The target was the YjbR protein from Thermomonospora, possibly a single domain of it: MSYEGRHAAGKSDQSVPTGDRRTFLAVLDEVVRSRPGLACGIVTRQGVPVLHVINAEMPRYGTEVGADFADGDWWYTWAVSGDRIGPVGDAEGARNALVRALKANGWTR

The starting binder was a nanobody of 115 residues: QLQLVESGGGLVQAGGSMRLSCAASRNISEVLMGWHRQAPGKQRELVAKIFSTWTDYADSVKGRFTISRDNTKNTVYLQMNSLKVEDTAVYYCAASPSEDGVTYWGQGTQVTVSS

Predicted complex (target, then binder):
Amino acid sequence: MSYEGRHAAGKSDQSVPTGDRRTFLAVLDEVVRSRPGLACGIVTRQGVPVLHVINAEMPRYGTEVGADFADGDWWYTWAVSGDRIGPVGDAEGARNALVRALKANGWTR
Amino acid sequence: QLQLVESGGGLVQAGGSMRLSCAASRNISEVLMGWHRQAPGKQRELVAKIFSTWTDYADSVKGRFTISRDNTKNTVYLQMNSLKVEDTAVYYCAASPSEDGVTYWGQGTQVTVSS
């Protein structure tokens, strides 16, 4: 049985629009930019957009976030592992996870 | 390992404009790039940073300076408008690639703003 639109990593169906993925990543990009401590930008990995995020003071700490469709909804995901961070409707929650992962918790300007 | 060459500095009158360039010896599209400056007798200070399309500026230059880059030329720019005597300093390009954990510096270029 096909799980079209229900799998985060299952990009077997052209009906999942890349424009939606980039749009959700642009929302997260703006949310990350609204606070100090993290720098980010949308980049392309093998034709798929991801958000590359670094600690602006300690740039050796960096990660990438994807946006994937699974279980009838869109999710922010850690791009390397594919693990879900949270739903795309909660970009602030995803930003908070990035702050913790990149050691930016106590950063002040 | 990563070399940075600044250019574009010189003498300019207050209220004028100047553009600095920083050519890098490698691709910088995913490298945190920045401009810093050091006036005589002062500590070196951050002026601007850029990573992809993300930018950040010191309060003293917001609205007057713009950092940008051209990834096809591996070059970062600092457009400086409405220059003030207080902007007089040696300007340094900095590059901080994630994989190295090290910041690389250029040799600096002098900017002198006369009244």
């Amino acid at each position: 049985m096909s799980y079209e639109g229900r799998h985060a990593a299952g990009k077997s169906d052209q009906s999942v629009p890349t424009g939606d993925r980039r749009t959700f990543l642009a929302v997260l990009d703006e949310v990350v930019r609204s606070r100090p401590g993290l720098a980010c930008g949308i980049v392309t990995r093998q034709g798929v957009p991801v958000l590359h995020v670094i600690n602006a003071e300690m740039p050796r700490y960096g990660t990438e976030v994807g946006a994937d469709f699974a279980d009838g909804d869109w999710w922010y995901t850690w791009a390397v592992s594919g693990d879900r961070i949270g739903p795309v409707g909660d970009a602030e929650g995803a930003r908070n996870a990035l702050v913790r992962a990149l050691k930016a918790n106590g950063w002040t300007r | 390992q990563l070399q940075l060459v600044e250019s574009g500095g010189g003498l300019v009158q207050a209220g004028g404009s100047m553009r600095l360039s920083c050519a890098a010896s490698r691709n910088i599209s995913e490298v945190l790039m920045g401009w810093h400056r050091q006036a005589p007798g002062k500590q070196r200070e951050l002026v601007a940073k850029i990573f992809s399309t993300w930018t950040d500026y010191a309060d003293s230059v917001k609205g007057r300076f713009t950092i940008s880059r051209d990834n096809t030329k591996n070059t970062v720019y600092l457009q400086m408008n409405s220059l003030k005597v207080e902007d007089t300093a040696v300007y340094y390009c900095a590059a901080s690639p994630s994989e190295d954990g090290v910041t690389y510096w250029g040799q600096g270029t002098q900017v002198t703003v006369s009244s």

The site centered on target strands carrying Leu38 to Gly41, Val43, Arg45, His52, Ile54 and Glu64, together with Arg33 on a helix and the loop residues Ala56, Glu57, Pro59 and Arg60. The nanobody met it with Glu30 and Leu32 in CDR1, Lys49, Phe51, Thr53 and Trp54 in CDR2, and Ser98 in CDR3. Residues are numbered sequentially along each chain, without an antibody scheme.

All structures, and the effect of every change, came from computational prediction rather than measurement. Each design was built from the best one so far, called the parent, and compared with it.

The first design, G101D in CDR3, was predicted to impair binding severely. Gly101 had only grazed the target's Arg60, and with aspartate there the nanobody could not be placed reliably. An acid beside an arginine looks attractive, but replacing glycine also restricts the backbone, which may have been the greater cost in this parent.

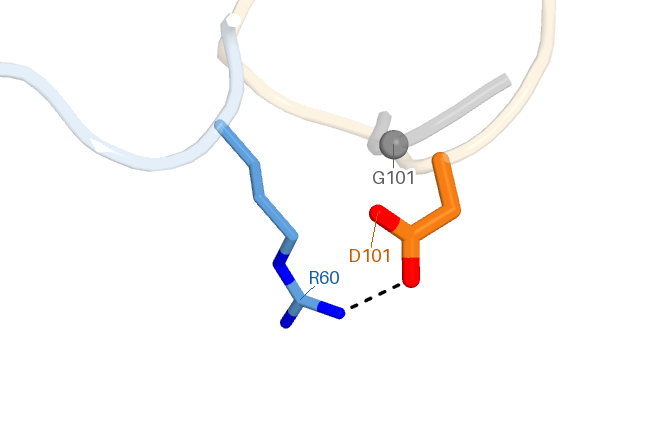
G101D beside target Arg60, with the old side chain in gray, the new one in orange and target residues in blue. Here and below, any dashes link polar atoms that lie close in one sampled model; the description keeps to bonds found in a majority of the models.

Combining V31Y, S52L and G101D gave stronger predicted binding, and this design became the parent. In CDR2, Ser52 had only brushed the target, whereas Leu52 lay against its Gly41, Val43 and His52. Asp101 now formed a salt bridge with target Arg60, Tyr31 in CDR1 made no lasting contact, and Ser98 lost its hydrogen bond to the backbone of target Pro59. The added hydrophobic contact plausibly helped, though no single change could be credited. A change that was harmful alone had been accommodated in different company.

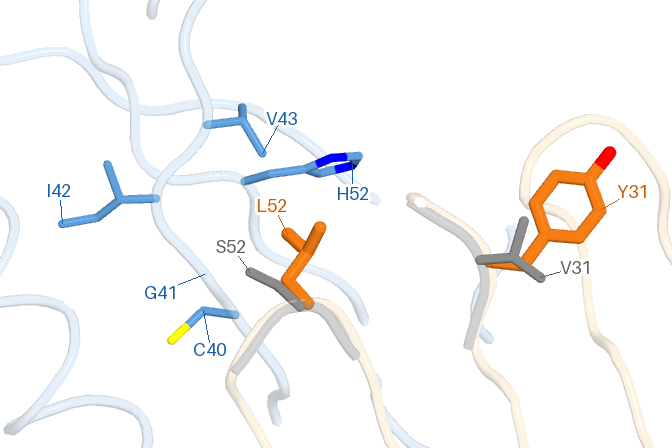
S52L and V31Y, shown with target Cys40, Gly41, Ile42, Val43 and His52.

The CDR3 pair S98Y and D100E came out far behind in the prediction. Ser98 and Asp100 had sat at the fringe of the target's Pro59 and Arg60 loop, and the new design had no dependable binding mode. Larger side chains may have disturbed CDR3, but such faint contacts did not explain the loss.

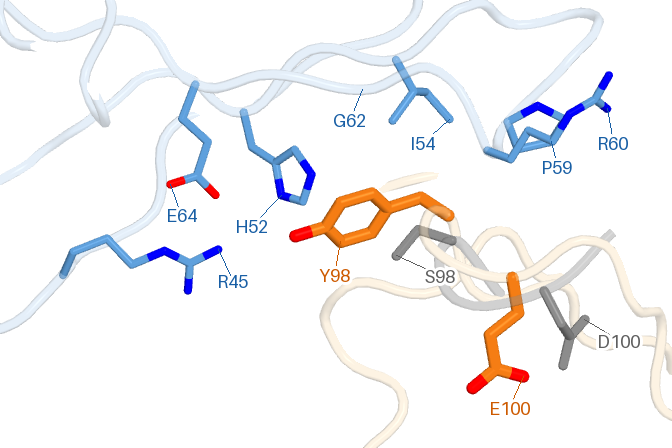
S98Y and D100E, with target residues including Pro59, Arg60 and Glu64.

With W54F in CDR2, predicted binding was much weaker. Trp54 had rested against target Arg33, Ala39 and Ala56 and hydrogen bonded to the backbone of target Leu38. The phenylalanine version yielded no convincing complex. Phenylalanine is smaller and lacks the indole NH, so an aromatic ring alone was apparently not enough.

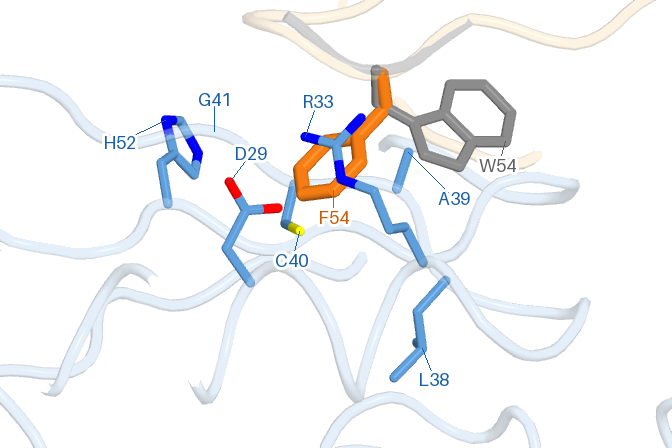
W54F laid onto the parent's pose, near target Arg33, Leu38 and Ala39.

S96W in CDR3 was predicted to improve binding and was carried forward. Both serine and tryptophan touched target Pro59, but a broad indole offers far more surface to a proline ring, a likely source of the gain. Elsewhere, the binder's Glu30 gave up its hydrogen bond to target His52.

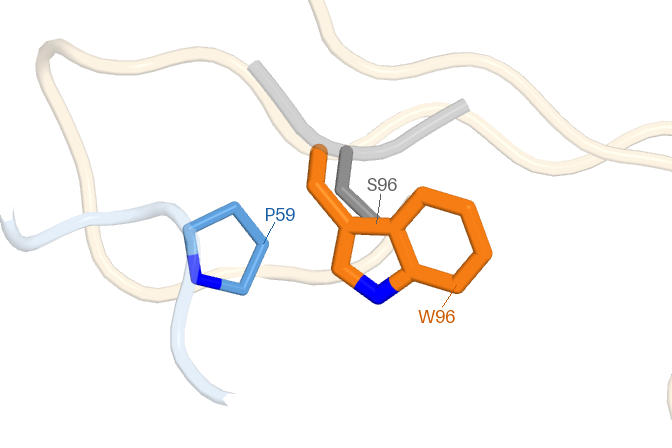
S96W next to target Pro59.

A design with F51D and D101E fell far behind the new parent in the prediction. Phe51 in CDR2 had nestled among target Ala39, Cys40, His52 and Ile54, while Asp101 had paired with target Arg60. Afterward, no reliable arrangement emerged. Burying a carboxylate in a largely nonpolar patch was probably costly, although the longer acid at position 101 may also have contributed.

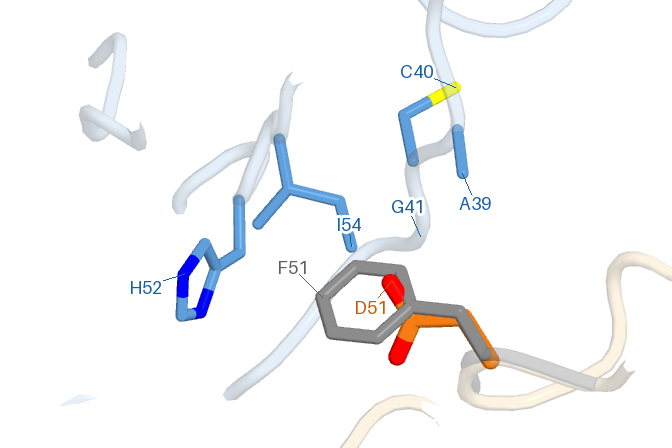
F51D overlaid on the parent's pose, among target Ala39, Cys40, His52 and Ile54.

D56K in CDR2 left predicted binding about the same, so the parent stayed. Asp56 had no consistent partner, and Lys56 gained a salt bridge with target Glu57. Such a bridge may bring little net benefit, because both charges give up some favorable contact with water to form it.

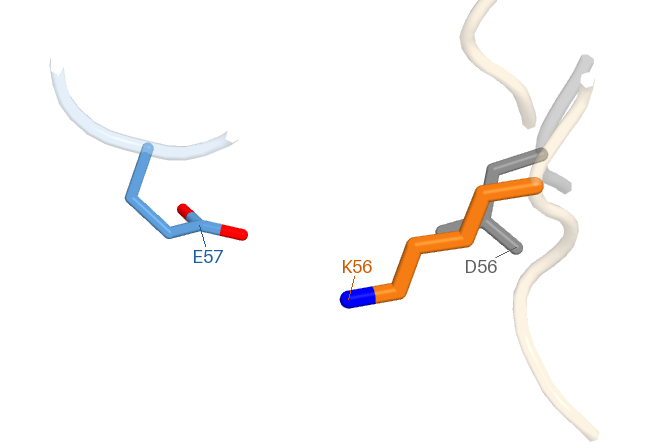
D56K and target Glu57.

When D56K was joined by V102R, the design came out ahead in the prediction, and both changes were kept. Lys56 again paired with target Glu57, while position 102 in CDR3 had no stable target contact as either valine or arginine. Since D56K alone had been neutral, the difference pointed to V102R, by itself or together with the lysine. The contacts did not reveal why.

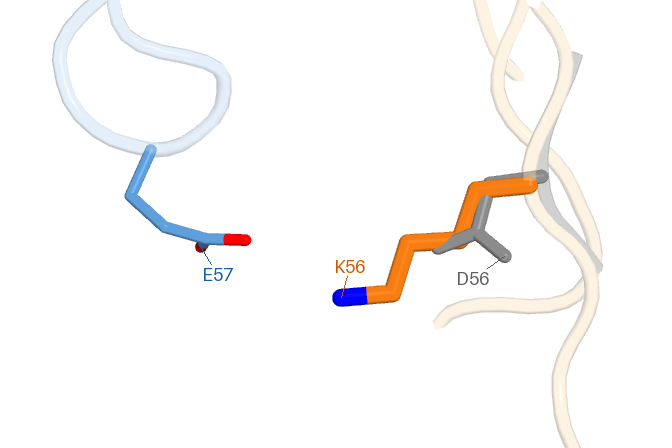
The D56K change of this pair, with target Glu57.

F51Y was predicted to weaken binding greatly. Tyr51 still lay against target Ala39, Cys40 and Ile54, but it hydrogen bonded to target His52 where phenylalanine had packed against it. The binder's Glu30 also ceased to sit near the like charge of target Glu64. Despite these apparent gains, the patch seemed to tolerate the extra hydroxyl poorly, perhaps because it was closely fitted to phenylalanine.

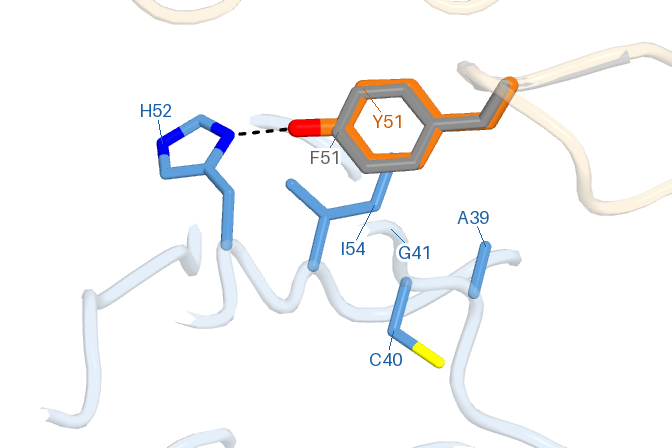
F51Y amid target Ala39, Cys40, Gly41, His52 and Ile54.

Predicted binding dropped sharply with K49Y, F51L and D101I. Lys49 in CDR2 had made a salt bridge with target Glu57 and a hydrogen bond to the backbone of target Ala56. The changes removed that charge, the Phe51 ring and the acid beside target Arg60 all at once. The nanobody's placement became uncertain, and the three effects could not be separated.

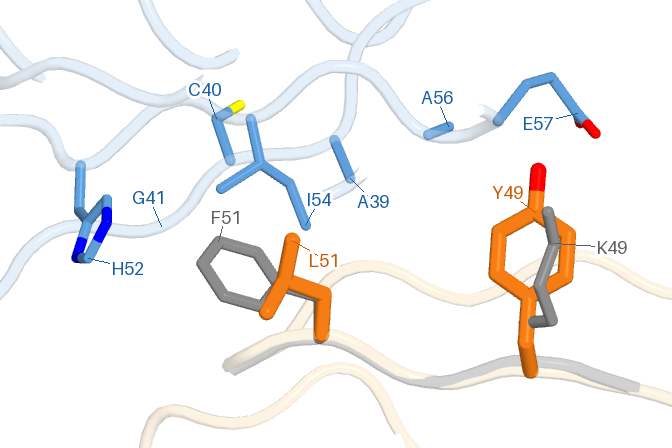
F51L and K49Y laid onto the parent's pose, with target residues including His52, Ile54, Ala56 and Glu57.

E30V in CDR1 came out far behind in the prediction. Glu30 had formed a salt bridge with target Arg45, albeit close to the negative charge of target Glu64, whereas valine made no persistent contact. Losing the bridge apparently outweighed any relief from repulsion.

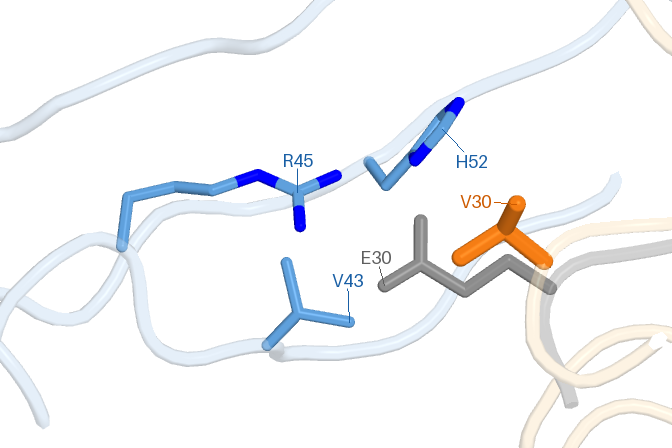
E30V near target Val43, Arg45 and His52.

Together, L32V, L52V and T53Y were predicted to impair binding heavily. Leu32 in CDR1 had covered target Ile54 and Pro59, and Leu52 had covered target Gly41 and Val43. Thr53 in CDR2 had held target Arg33 by hydrogen bonding, partly through backbone. No trustworthy complex remained. The shorter valines may have failed to reach their partners, or the tyrosine may have disrupted the bonding to the arginine.

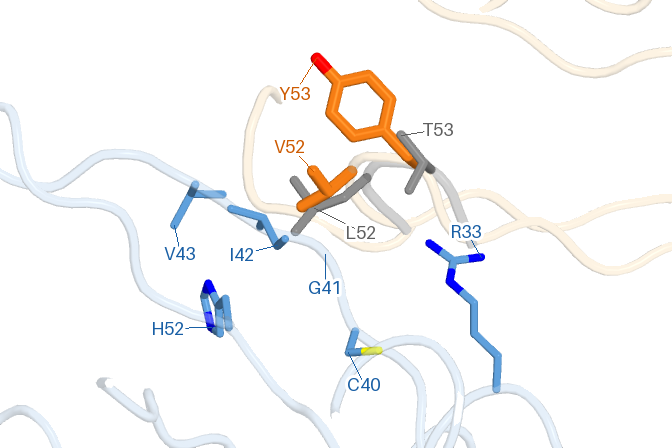
L52V and T53Y, with target residues including Arg33, Gly41, Val43 and His52.

For E30Y, L32E and F51I, predicted binding was far weaker, and the nanobody found no settled position. This design removed the partner of target Arg45, put a charge where Leu32 had met nonpolar surface, and replaced the flat Phe51 ring with a branched side chain. Any of these could have been damaging.

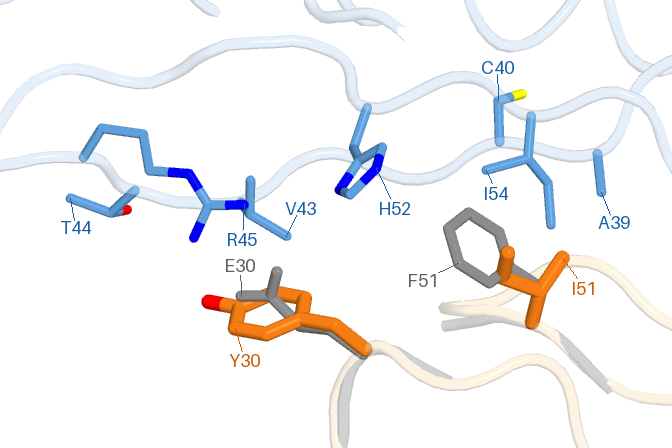
F51I and E30Y overlaid on the parent's pose, near target Ala39, Cys40, Arg45, His52 and Ile54.

The design carrying T53W, W54V and W96L trailed the parent by a wide margin in the prediction. Thr53 and Trp54 had both engaged target Arg33, and Trp96 had leaned on target Pro59. The new complex was too uncertain to read. Moving tryptophan one place along CDR2 evidently did not compensate for what the three changes took away.

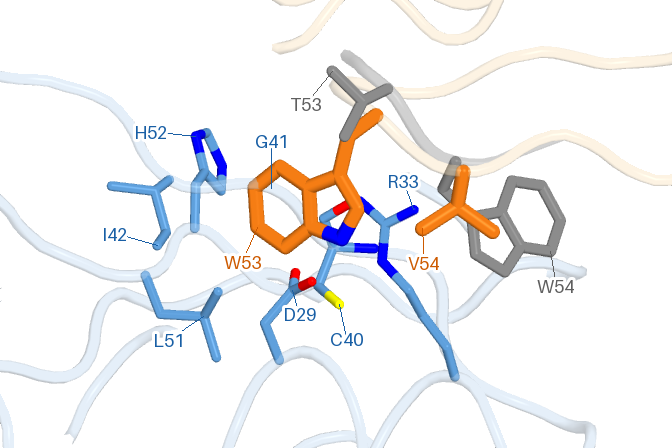
W54V and T53W laid onto the parent's pose, with target residues including Asp29, Arg33 and Cys40.

E30W made predicted binding much weaker. Trp30 spread across target Val43, Arg45 and His52, but the salt bridge of Glu30 was gone. As with valine, the inference was that this position benefited from a charge, and that touching more of the target was no substitute.

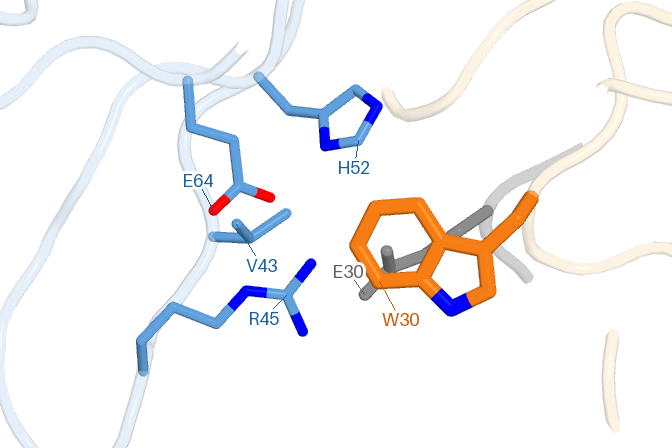
E30W with target Val43, Arg45, His52 and Glu64.

Pairing E30D with T53Y was predicted to impair binding markedly. Asp30 kept the salt bridge to target Arg45, while Tyr53 lay against target Arg33 and Gly41 without threonine's hydrogen bonds. That loss was a plausible cause, but the shorter acid might also have bridged with poorer geometry.

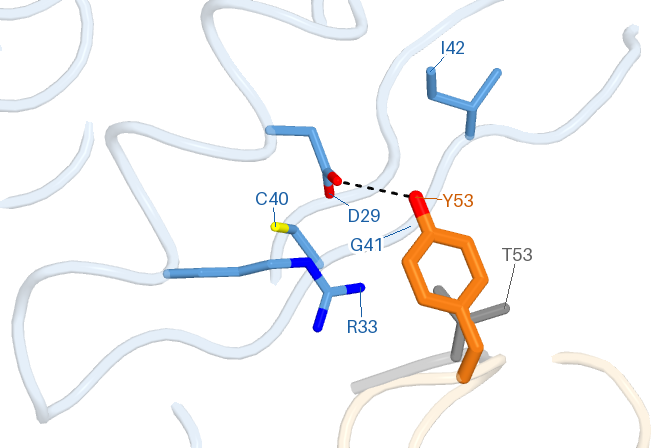
T53Y beside target Asp29, Arg33, Cys40, Gly41 and Ile42.

E30S with F51W came out far behind in the prediction. No well-defined complex formed, so only the old contacts offered clues. Serine could not replace the charge facing target Arg45, and tryptophan may have been too large for the patch that had held Phe51.

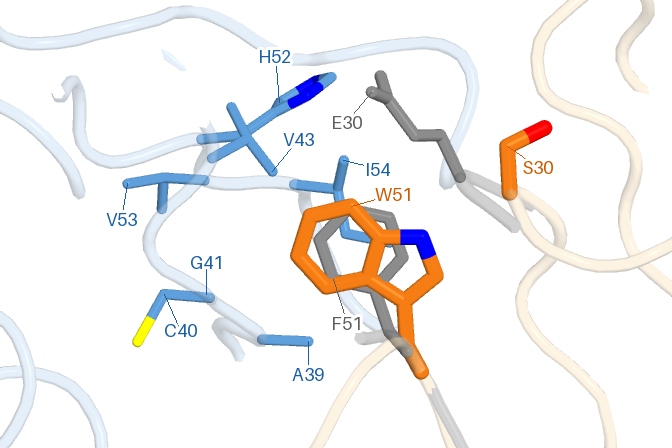
F51W and E30S, with target residues including Ala39, Cys40, Val43, His52 and Ile54.

With E30Q and F51M, predicted binding was again much weaker. Gln30 hydrogen bonded to target Arg45 in place of the salt bridge, and Met51 reached the same target residues as phenylalanine had. Keeping the partners was therefore insufficient, which suggested that the charge, the rigid ring or both mattered.

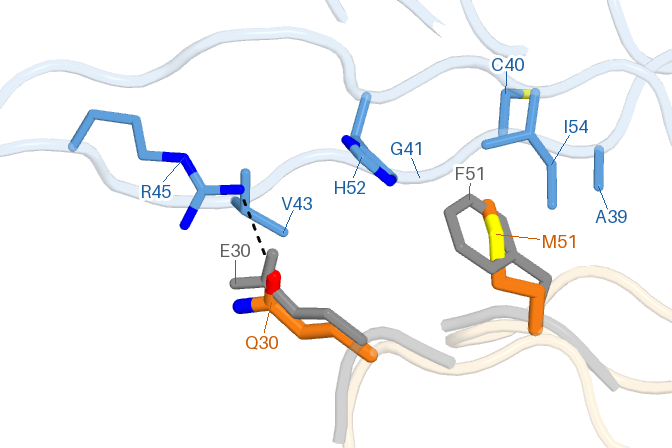
F51M and E30Q near target Ala39, Cys40, Arg45, His52 and Ile54.

F51N and W54P brought a steep fall in predicted binding. Both aromatic contacts of CDR2 were removed, and the nanobody had no clear place on the target. Asparagine is small and polar for the patch around target Ile54, while proline cannot donate a hydrogen bond to target Leu38 and may have reshaped the loop.

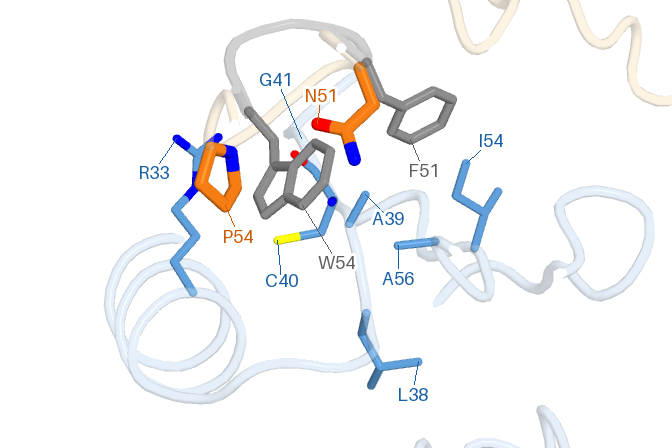
F51N and W54P overlaid on the parent's pose, with target residues including Arg33, Leu38, Ala39, Ile54 and Ala56.

The best design overall carried V31Y, S52L, D56K, S96W, G101D and V102R. Its interface was modelled with confidence, and its predicted binding was far stronger than that of the starting nanobody.

Its sequence was: QLQLVESGGGLVQAGGSMRLSCAASRNISEYLMGWHRQAPGKQRELVAKIFLTWTKYADSVKGRFTISRDNTKNTVYLQMNSLKVEDTAVYYCAAWPSEDDRTYWGQGTQVTVSS

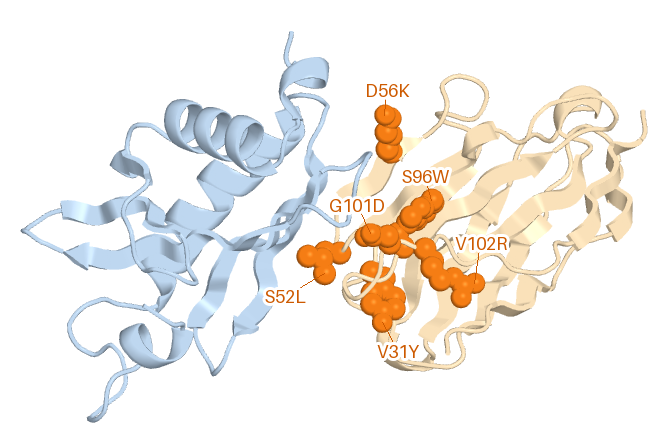
The whole final complex, with the target in pale blue, the binder in pale orange and side chains that differ from the start as orange spheres.

Against this target, the predictions favored an interface built around the binder's CDR2. Phe51 supplied a plain aromatic ring for target Ala39, Cys40, His52 and Ile54, Trp54 supplied an indole that could also bond to the backbone of target Leu38, and Thr53 offered a small hydrogen bonding partner for target Arg33. Nonpolar side chains extended this core, with Leu52 over target Gly41 and Val43, and Leu32 and Trp96 at target Pro59. Single changes supported the choices at positions 51, 54 and 96, while the evidence for 32, 52 and 53 came only from combinations.

Around the core, the predictions favored complementary charges, most clearly the binder's Glu30 against target Arg45. The best design also had Lys49 and Lys56 facing target Glu57, Asp101 resting against target Arg60, and Arg102 with no steady partner, although Lys56 alone was neutral and Asp101 alone was harmful. The predictions argued against removing the acid at position 30, shrinking Trp54, or altering the size or polarity of Phe51, even when the replacement appeared to gain a contact.